# Side chains at the interface between a minibinder and a cystatin domain

The surface this binder covers is built mostly from the strands and loops of a cystatin domain-containing protein from Amniota, with a small contribution from a helix. It mixes nonpolar side chains with polar groups and exposed backbone. The binder is a helical miniprotein of 91 residues. Every structure and every effect on binding described here comes from computation, not experiment.

Target sequence: MAEIMPGGLTDPAPVTPKVQEIANKVKGQLEKKTGDNYSIFQVISYRTQVVSGTNYFIKVQHGDAATDYIHLRVFQALPCYGGGLELASYQLGKTRDDPIIYF

Starting binder: ESREIKEKLLKIALEAQEAFDNPDDSEEMTRLRKEKMIKFFKELAKYPPDGWNKPLKKIENMSLEEFKKIKDGLEEYIRLFIEQIKNQLAQ

A model of the two together, with the target as the first chain:
């Protein structure tokens, strides 16, 4: 069953400048893995999960097509470990209405 | 029960947030903020996942100068933690 603290994702929230910055900082990591270049990389919404650090689950729009959405999982290390960002996982080909679900 | 645990963690996190909200940048206030974060991670270390012991030890061993450098990051982490636990308690 769910753990006491770190198992829950927050409710989806709209973009903030901080979350857009997080997405921008891992954009290059994503481009290297997918082999694409994303001229548009606009955060739509996100959810968080507090662990020994923070997982951000981010919906990003990279074009105008119905399937031009990506879900990112970005891990931010605790500040005592430097607070670095790592693209931990991603899901391509999402739609605007696809819910962000734990992955 | 898990609700009681979440309420206790929320109380401790709110105490830390209060210390961060204080505009005083003295060494004494920095020491208080560090003490509140140690209390916070000590409480978390009682519960799974077991990885909470490492952040506790890391912070305990920091100098005040090192801690001051990560103050803003810890303040944000506490804010996110409070948001998450409030959402869970509202369920």
């Amino acid at each position: 069953m769910a753990e006491i603290m770190p198992g829950g994702l927050t409710d989806p929230a709209p973009v903030t400048p901080k979350v857009q910055e997080i997405a921008n900082k891992v954009k290059g990591q994503l481009e290297k893995k997918t082999g694409d270049n994303y001229s548009i990389f606009q955060v739509i919404s996100y959810r968080t999960q507090v662990v020994s650090g923070t997982n951000y689950f981010i919906k990003v729009q990279h074009g105008d097509a119905a399937t031009d959405y990506i879900h990112l999982r970005v891990f931010q290390a605790l500040p005592c470990y430097g607070g670095g960002l790592e693209l931990a996982s991603y899901q391509l080909g999402k739609t605007r209405d696809d819910p962000i679900i734990y992955f | 029960e898990s609700r009681e645990i979440k309420e206790k963690l929320l109380k401790i996190a709110l105490e830390a947030q209060e210390a961060f909200d204080n505009p005083d940048d003295s060494e004494e206030m920095t020491r208080l903020r560090k003490e509140k974060m140690i209390k916070f991670f000590k409480e978390l270390a009682k519960y799974p996942p077991d990885g909470w012991n490492k952040p506790l030890k890391k912070i305990e061993n920091m100098s005040l100068e090192e801690f001051k450098k990560i103050k803003d990051g810890l303040e944000e982490y506490i804010r996110l933690f409070i948001e998450q636990i409030k959402n869970q308690l509202a369920q």

Substitutions always refer to the binder. Each variant is compared with the parent sequence, meaning the best design up to that point.

## p.Phe41Val, p.Leu80Phe, p.Phe81Leu and p.Gln84Leu

With these substitutions, predicted binding is about level with the parent sequence, which is retained. In the parent, binder Phe81 rests against target Met5 and Val50, and binder Gln84 hydrogen-bonds to their backbones. Binder Phe41 and Leu80 only graze the target. The variant cannot be placed reliably, so contacts do not explain the tie.

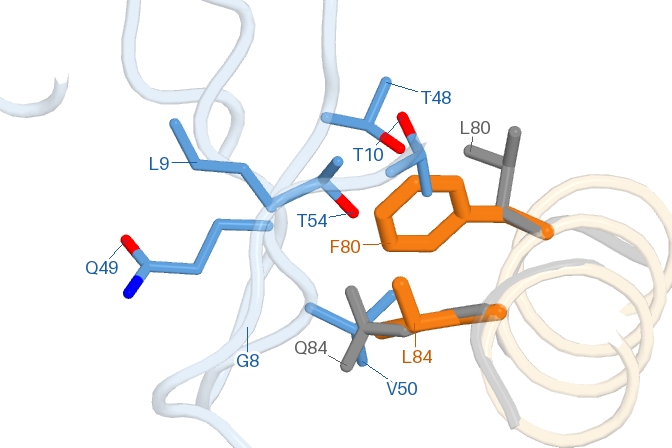
p.Gln84Leu and p.Leu80Phe are laid onto the parent pose near target Thr48, Gln49 and Val50, with old side chains gray, new ones orange and target residues blue. Throughout, dashed lines are the polar contacts of just the one model drawn; only those that persist from model to model count as bonds in the text.

## p.Ser2Phe, p.Pro48Val, p.Trp52Tyr and p.Pro55Leu

This set produces weaker predicted binding and is dropped. Binder Trp52 normally lies against target Val51 and Ser52, and binder Pro55 against target Leu78, while the other two positions have no lasting contact. A smaller ring or the loss of proline's rigidity may loosen this packing, but the variant's pose is uncertain.

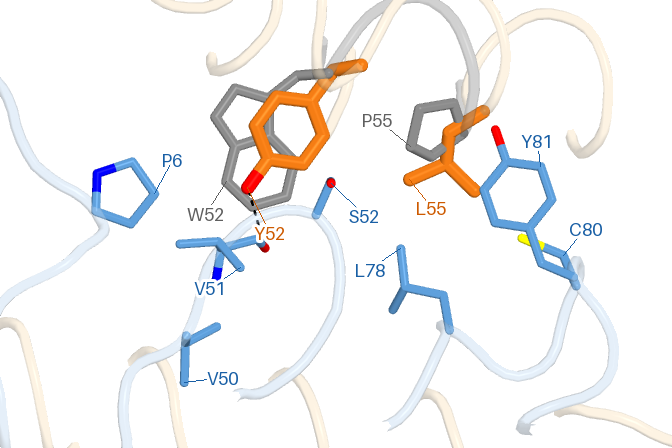
p.Trp52Tyr and p.Pro55Leu appear with target Val51, Ser52 and Leu78.

## p.Gly51Gln

Carrying p.Gly51Gln, the binder is expected to attach more firmly, and this becomes the parent sequence. The loop glycine only brushes target Ser52, whereas glutamine packs against it and makes a backbone hydrogen bond with it. That gain apparently outweighs a lost backbone hydrogen bond between binder Lys54 and target Tyr81.

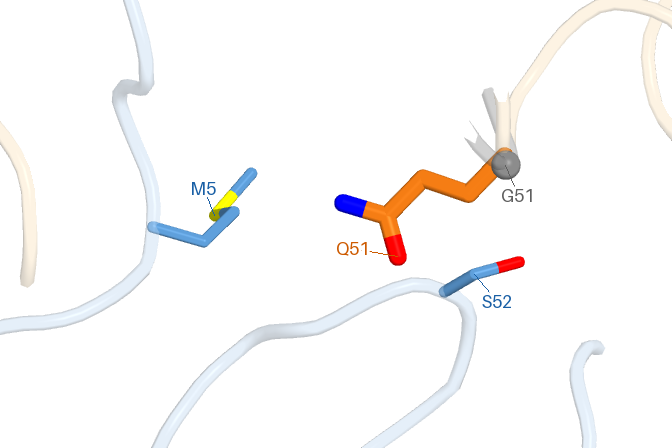
p.Gly51Gln is shown beside target Met5 and Ser52.

## p.Gln51Glu, p.Trp52Leu, p.Pro55Ala and p.Ile59Leu

This variant is predicted to bind far more loosely and is set aside. All four original residues engage target loops, together covering Val51, Ser52, Leu78, Cys80 and Tyr81. Smaller side chains at binder positions 52 and 55 plausibly bury less surface, though no dependable pose emerges and no single substitution can be blamed.

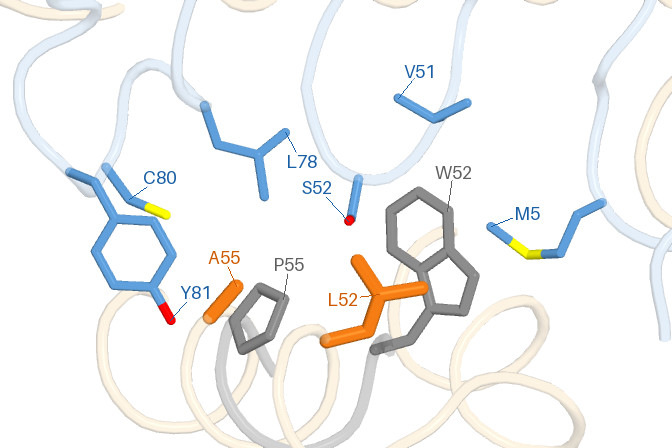
p.Pro55Ala and p.Trp52Leu appear with target Val51, Ser52, Leu78 and Tyr81.

## p.Ile70Asp, p.Gly73Val, p.Asn87Leu and p.Gln88Lys

These helix 4 substitutions make computed binding much weaker, so the parent stands. There, binder Ile70 sits against target Pro79 and Cys80, binder Gln88 hydrogen-bonds to the backbone of target Ile4, and the other two touch only lightly. Putting a charged aspartate into a nonpolar contact could be costly, but there is no reliable pose to confirm it.

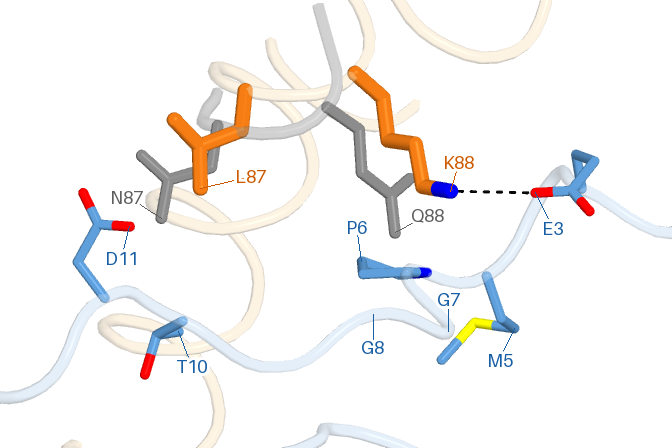
p.Gln88Lys and p.Asn87Leu are drawn near target Met5, Thr10 and Asp11.

## p.Gln51Asn and p.Leu80Ile

With this pair, predicted binding goes down, and neither is kept. Binder Asn51, one methylene shorter than glutamine, loses the hydrogen bond and most of the contact with target Ser52. Binder Ile80 gains packing against target Val50, binder Gln84 meets target Gly8, and binder Lys54 recovers its bond to target Tyr81. The loss at target Ser52 may matter more than these gains.

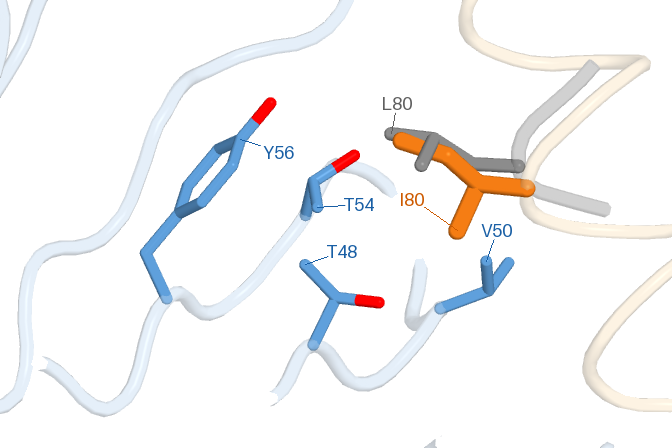
p.Leu80Ile is shown among target Thr48, Val50, Thr54 and Tyr56.

## p.Lys68Ala and p.Asn87Gln

These substitutions produce much tighter modelled binding, and both enter the parent sequence. Both lie in helix 4, where position 68 has no stable target contact before or after. Binder Asn87 scarcely reaches target Thr10 and Asp11, but the longer Gln87 packs against both and hydrogen-bonds to the Asp11 backbone. Binder Gln84 also settles against target Thr10. Added reach is the likely explanation, although the pair is tested together.

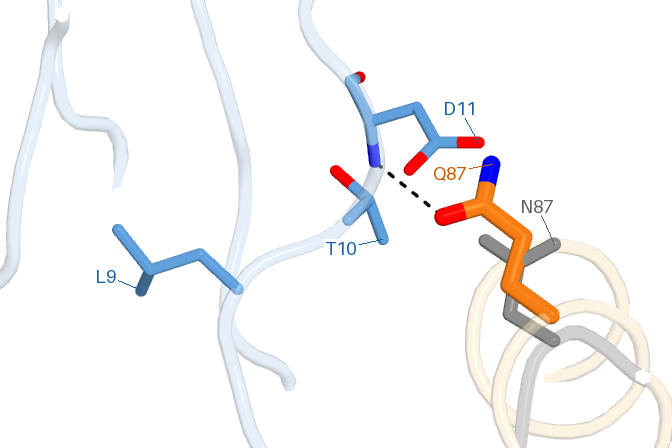
p.Asn87Gln appears beside target Leu9, Thr10 and Asp11.

## p.Trp52Asn

Carrying p.Trp52Asn, the binder is expected to hold far less firmly, so tryptophan stays. From its loop, the broad indole ring covers target Met5, Val51 and Ser52. The variant has no trustworthy pose, but a small polar amide probably cannot replace that surface.

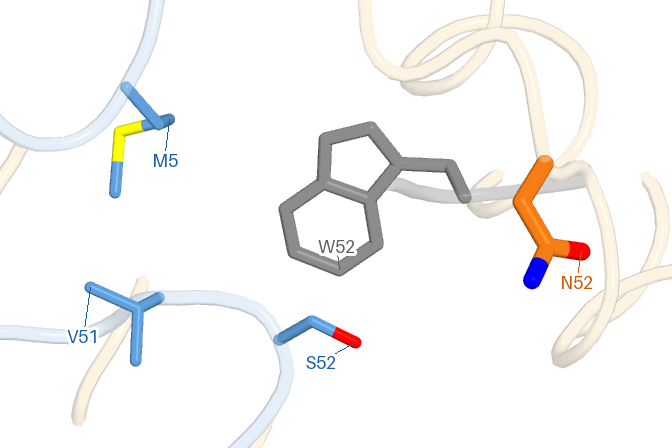
p.Trp52Asn is laid onto the parent pose beside target Met5, Val51 and Ser52.

## p.Lys6Leu, p.Pro49Ala, p.Lys58Val and p.Gln84Ile

This variant is predicted to be much looser than its parent and is discarded. Binder Lys6 and Pro49 are marginal contacts. Binder Lys58, however, lies along target Cys80 and Tyr81, and binder Gln84 contacts target Thr10 and Val50, hydrogen-bonding to the latter's backbone. Valine lacks lysine's reach and isoleucine lacks an amide, yet without a dependable pose the cause remains open.

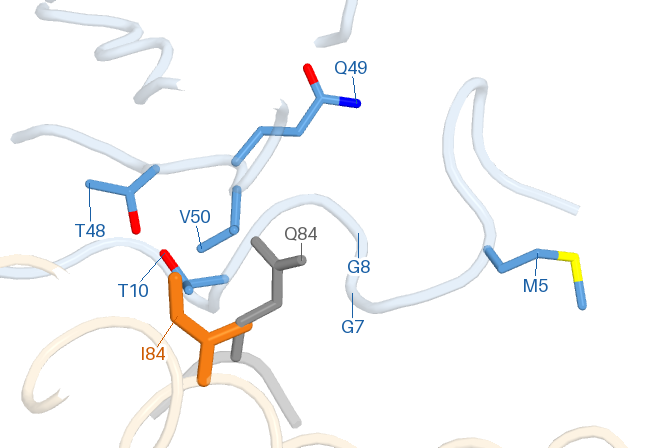
p.Gln84Ile is drawn with target Thr10, Gln49 and Val50.

## p.Glu76Met and p.Tyr77Gln

This helix 4 pair makes computed binding far weaker and is rejected. Binder Tyr77 spans target Val50, Gly53 and Leu78 and hydrogen-bonds to the target Val51 backbone. Glutamine keeps the Leu78 contact and bonds to target Gly53 and Thr54, but loses Val50 and Val51. Binder Met76 gives up faint contacts with target Lys18 and Tyr56. The new hydrogen bonds, even with extra packing by binder Trp52 and Leu80, seem a poor exchange for the ring.

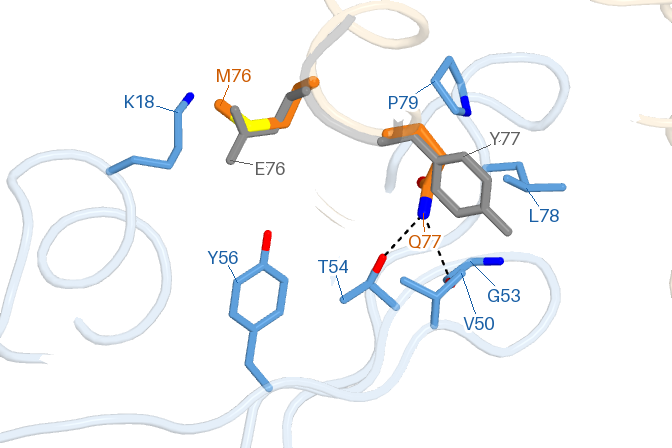
p.Tyr77Gln and p.Glu76Met appear with target Lys18, Val50, Gly53, Thr54 and Leu78.

## p.Lys54His, p.Gly73Asn, p.Phe81Trp and p.Gln87His

With these substitutions, predicted binding falls sharply, and the parent remains. Binder His54 packs and hydrogen-bonds with target Tyr81, binder Asn73 meets target Pro79, and binder Trp81 still covers target Met5 and Val50. However, binder His87 only skims target Leu9 and Asp11, binder Gln84 leaves target Thr10, and binder Gln51 loses its bond to target Ser52. Disruption of these glutamine contacts may dominate.

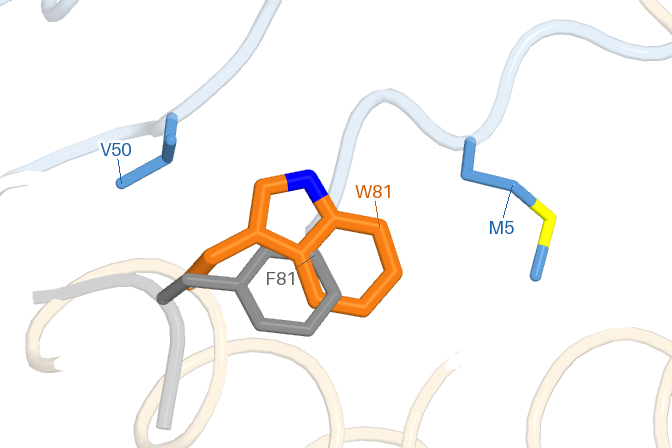
p.Phe81Trp is shown against target Met5 and Val50.

## p.Gly73Phe and p.Glu76Met

This pair produces much weaker modelled binding and is not kept. In the parent, binder Gly73 lies just within reach of target Pro79, and binder Glu76 brushes target Lys18 and Tyr56. A bulky ring in place of glycine might crowd the target loop, though the variant's placement is unresolved.

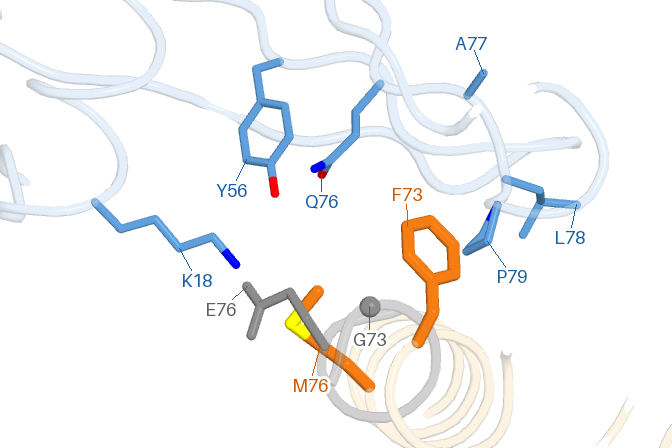
p.Gly73Phe and p.Glu76Met appear near target Lys18, Tyr56 and Pro79.

## p.Glu1Leu, p.Asp21Asn, p.Phe40Leu and p.Phe81Tyr

Carrying these substitutions, the binder is expected to attach more firmly, and all four join the parent sequence. Binder positions 1, 21 and 40 make no persistent target contact in either form. Binder Tyr81 keeps target Val50 but loses target Met5. Packing also disappears between binder Ile5 and target Ile4, and between binder Met62 and target Cys80. The contacts do not explain the improvement.

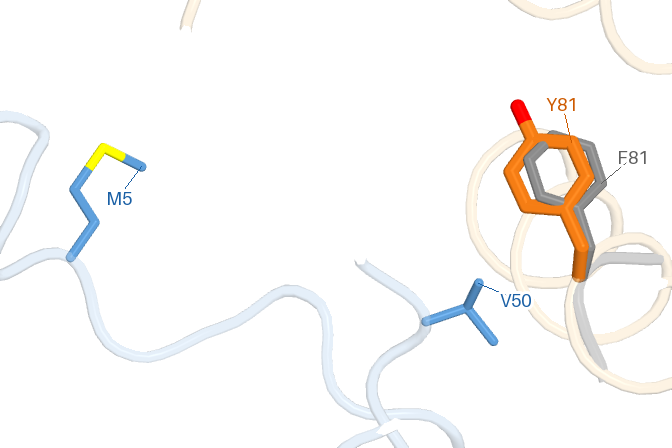
p.Phe81Tyr is drawn with target Met5 and Val50.

## p.Asp72Glu

This variant is predicted to be on par with the parent sequence, which stays. Neither acid at this helix 4 position engages the target steadily, consistent with an extra methylene mattering little.

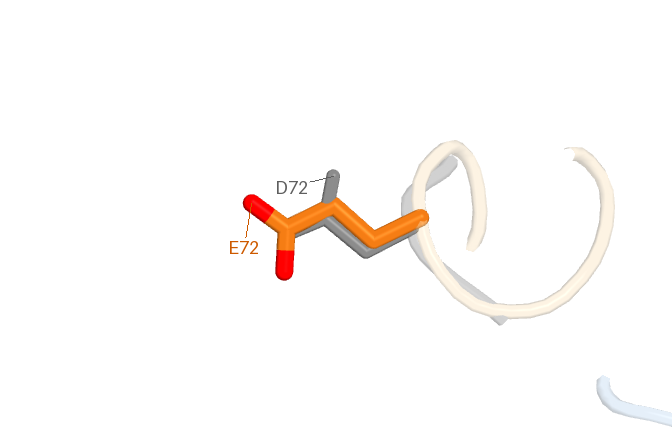
p.Asp72Glu is shown with no target residue near enough to draw.

## p.Pro55Ala and p.Gln87Ser

These substitutions make computed binding far weaker and are dropped. In helix 3, binder Ala55 loses target Leu78 but keeps target Tyr81, with which both it and binder Lys54 gain backbone hydrogen bonds. Binder Ser87 has no lasting contact, and binder Gln84 again leaves target Thr10. Serine is probably too short, though the alanine may share the blame.

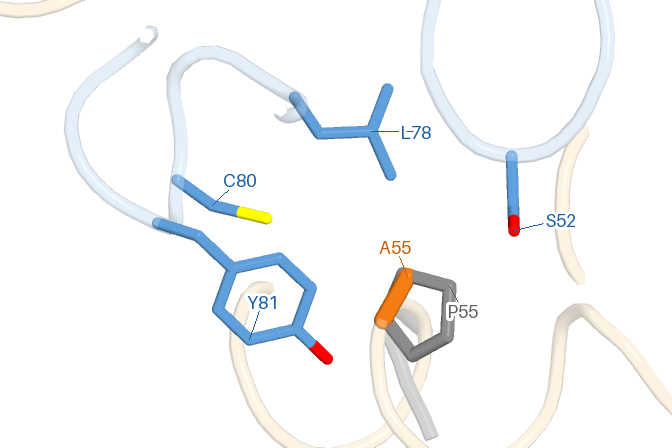
p.Pro55Ala appears with target Leu78, Cys80 and Tyr81.

## p.Glu76Asp

With p.Glu76Asp, predicted binding is essentially flat, and glutamate is retained. Binder Glu76 packs against target Lys18, whereas aspartate forms a salt bridge with it. The cost of stripping water from the charges may offset their attraction.

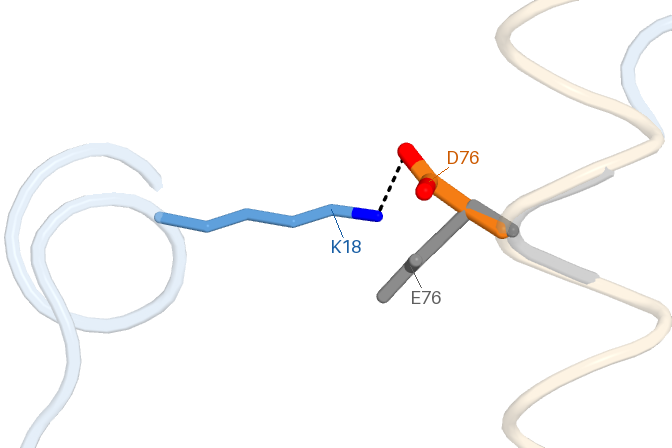
p.Glu76Asp is shown beside target Lys18.

## p.Gln87Lys

This substitution produces far weaker predicted binding, so glutamine stays. Binder Lys87 still touches target Thr10 and forms a salt bridge with target Asp11. However, the hydrogen bond to that residue's backbone is gone, as is the contact between binder Gln84 and target Thr10. This isolated change suggests that a well-placed amide is worth more here than a complementary charge.

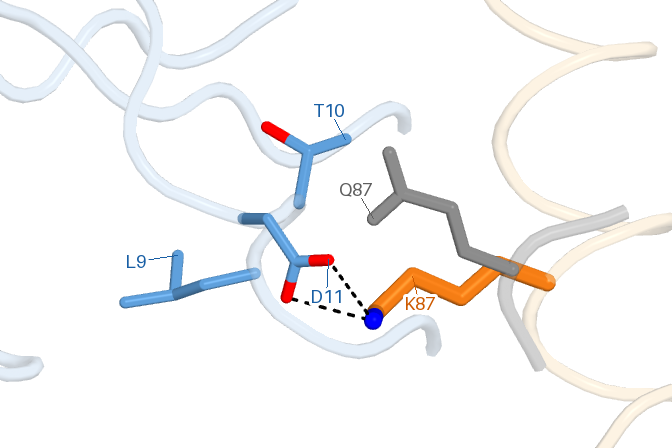
p.Gln87Lys is drawn with target Leu9, Thr10 and Asp11.

## The resulting design

The best design overall carries p.Glu1Leu, p.Asp21Asn, p.Phe40Leu, p.Gly51Gln, p.Lys68Ala, p.Phe81Tyr and p.Asn87Gln. It is predicted to bind far better than the starting binder, and its interface is modelled with confidence.

Final binder: LSREIKEKLLKIALEAQEAFNNPDDSEEMTRLRKEKMIKLFKELAKYPPDQWNKPLKKIENMSLEEFAKIKDGLEEYIRLYIEQIKQQLAQ

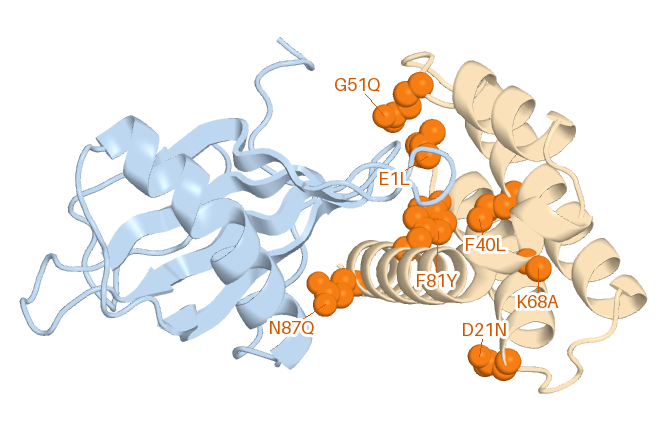
The whole final complex shows the target in pale blue and the binder in pale orange, with side chains that differ from the start as orange spheres.

## What this target wants from a binder

The predictions favor glutamines long enough to reach the target's backbone: binder Gln51 at target Ser52, and binder Gln87 at target Thr10 and Asp11. Binder Gln84 plays a similar role at target Val50, though one variant with leucine there ties with its parent.

They also favor broad aromatic rings, with binder Trp52 over target Val51 and Ser52, and binder Tyr77 and Tyr81 against target Val50. Of these, only the tryptophan is tested alone. Binder Pro55, Lys58, Ile59, Ile70 and Leu74 supply largely nonpolar packing around the target loop from Leu78 to Tyr81. Either acid serves at binder position 76, opposite target Lys18.

The predictions argue against a small polar residue at binder position 52 and lysine at 87. Combined variants also caution, less decisively, against shortening binder Gln51 or Gln87, removing the ring at 77, replacing Pro55, or adding charge at 70 or bulk at 73. A new hydrogen bond or salt bridge does not by itself improve predicted binding, and must be weighed against the contacts it displaces.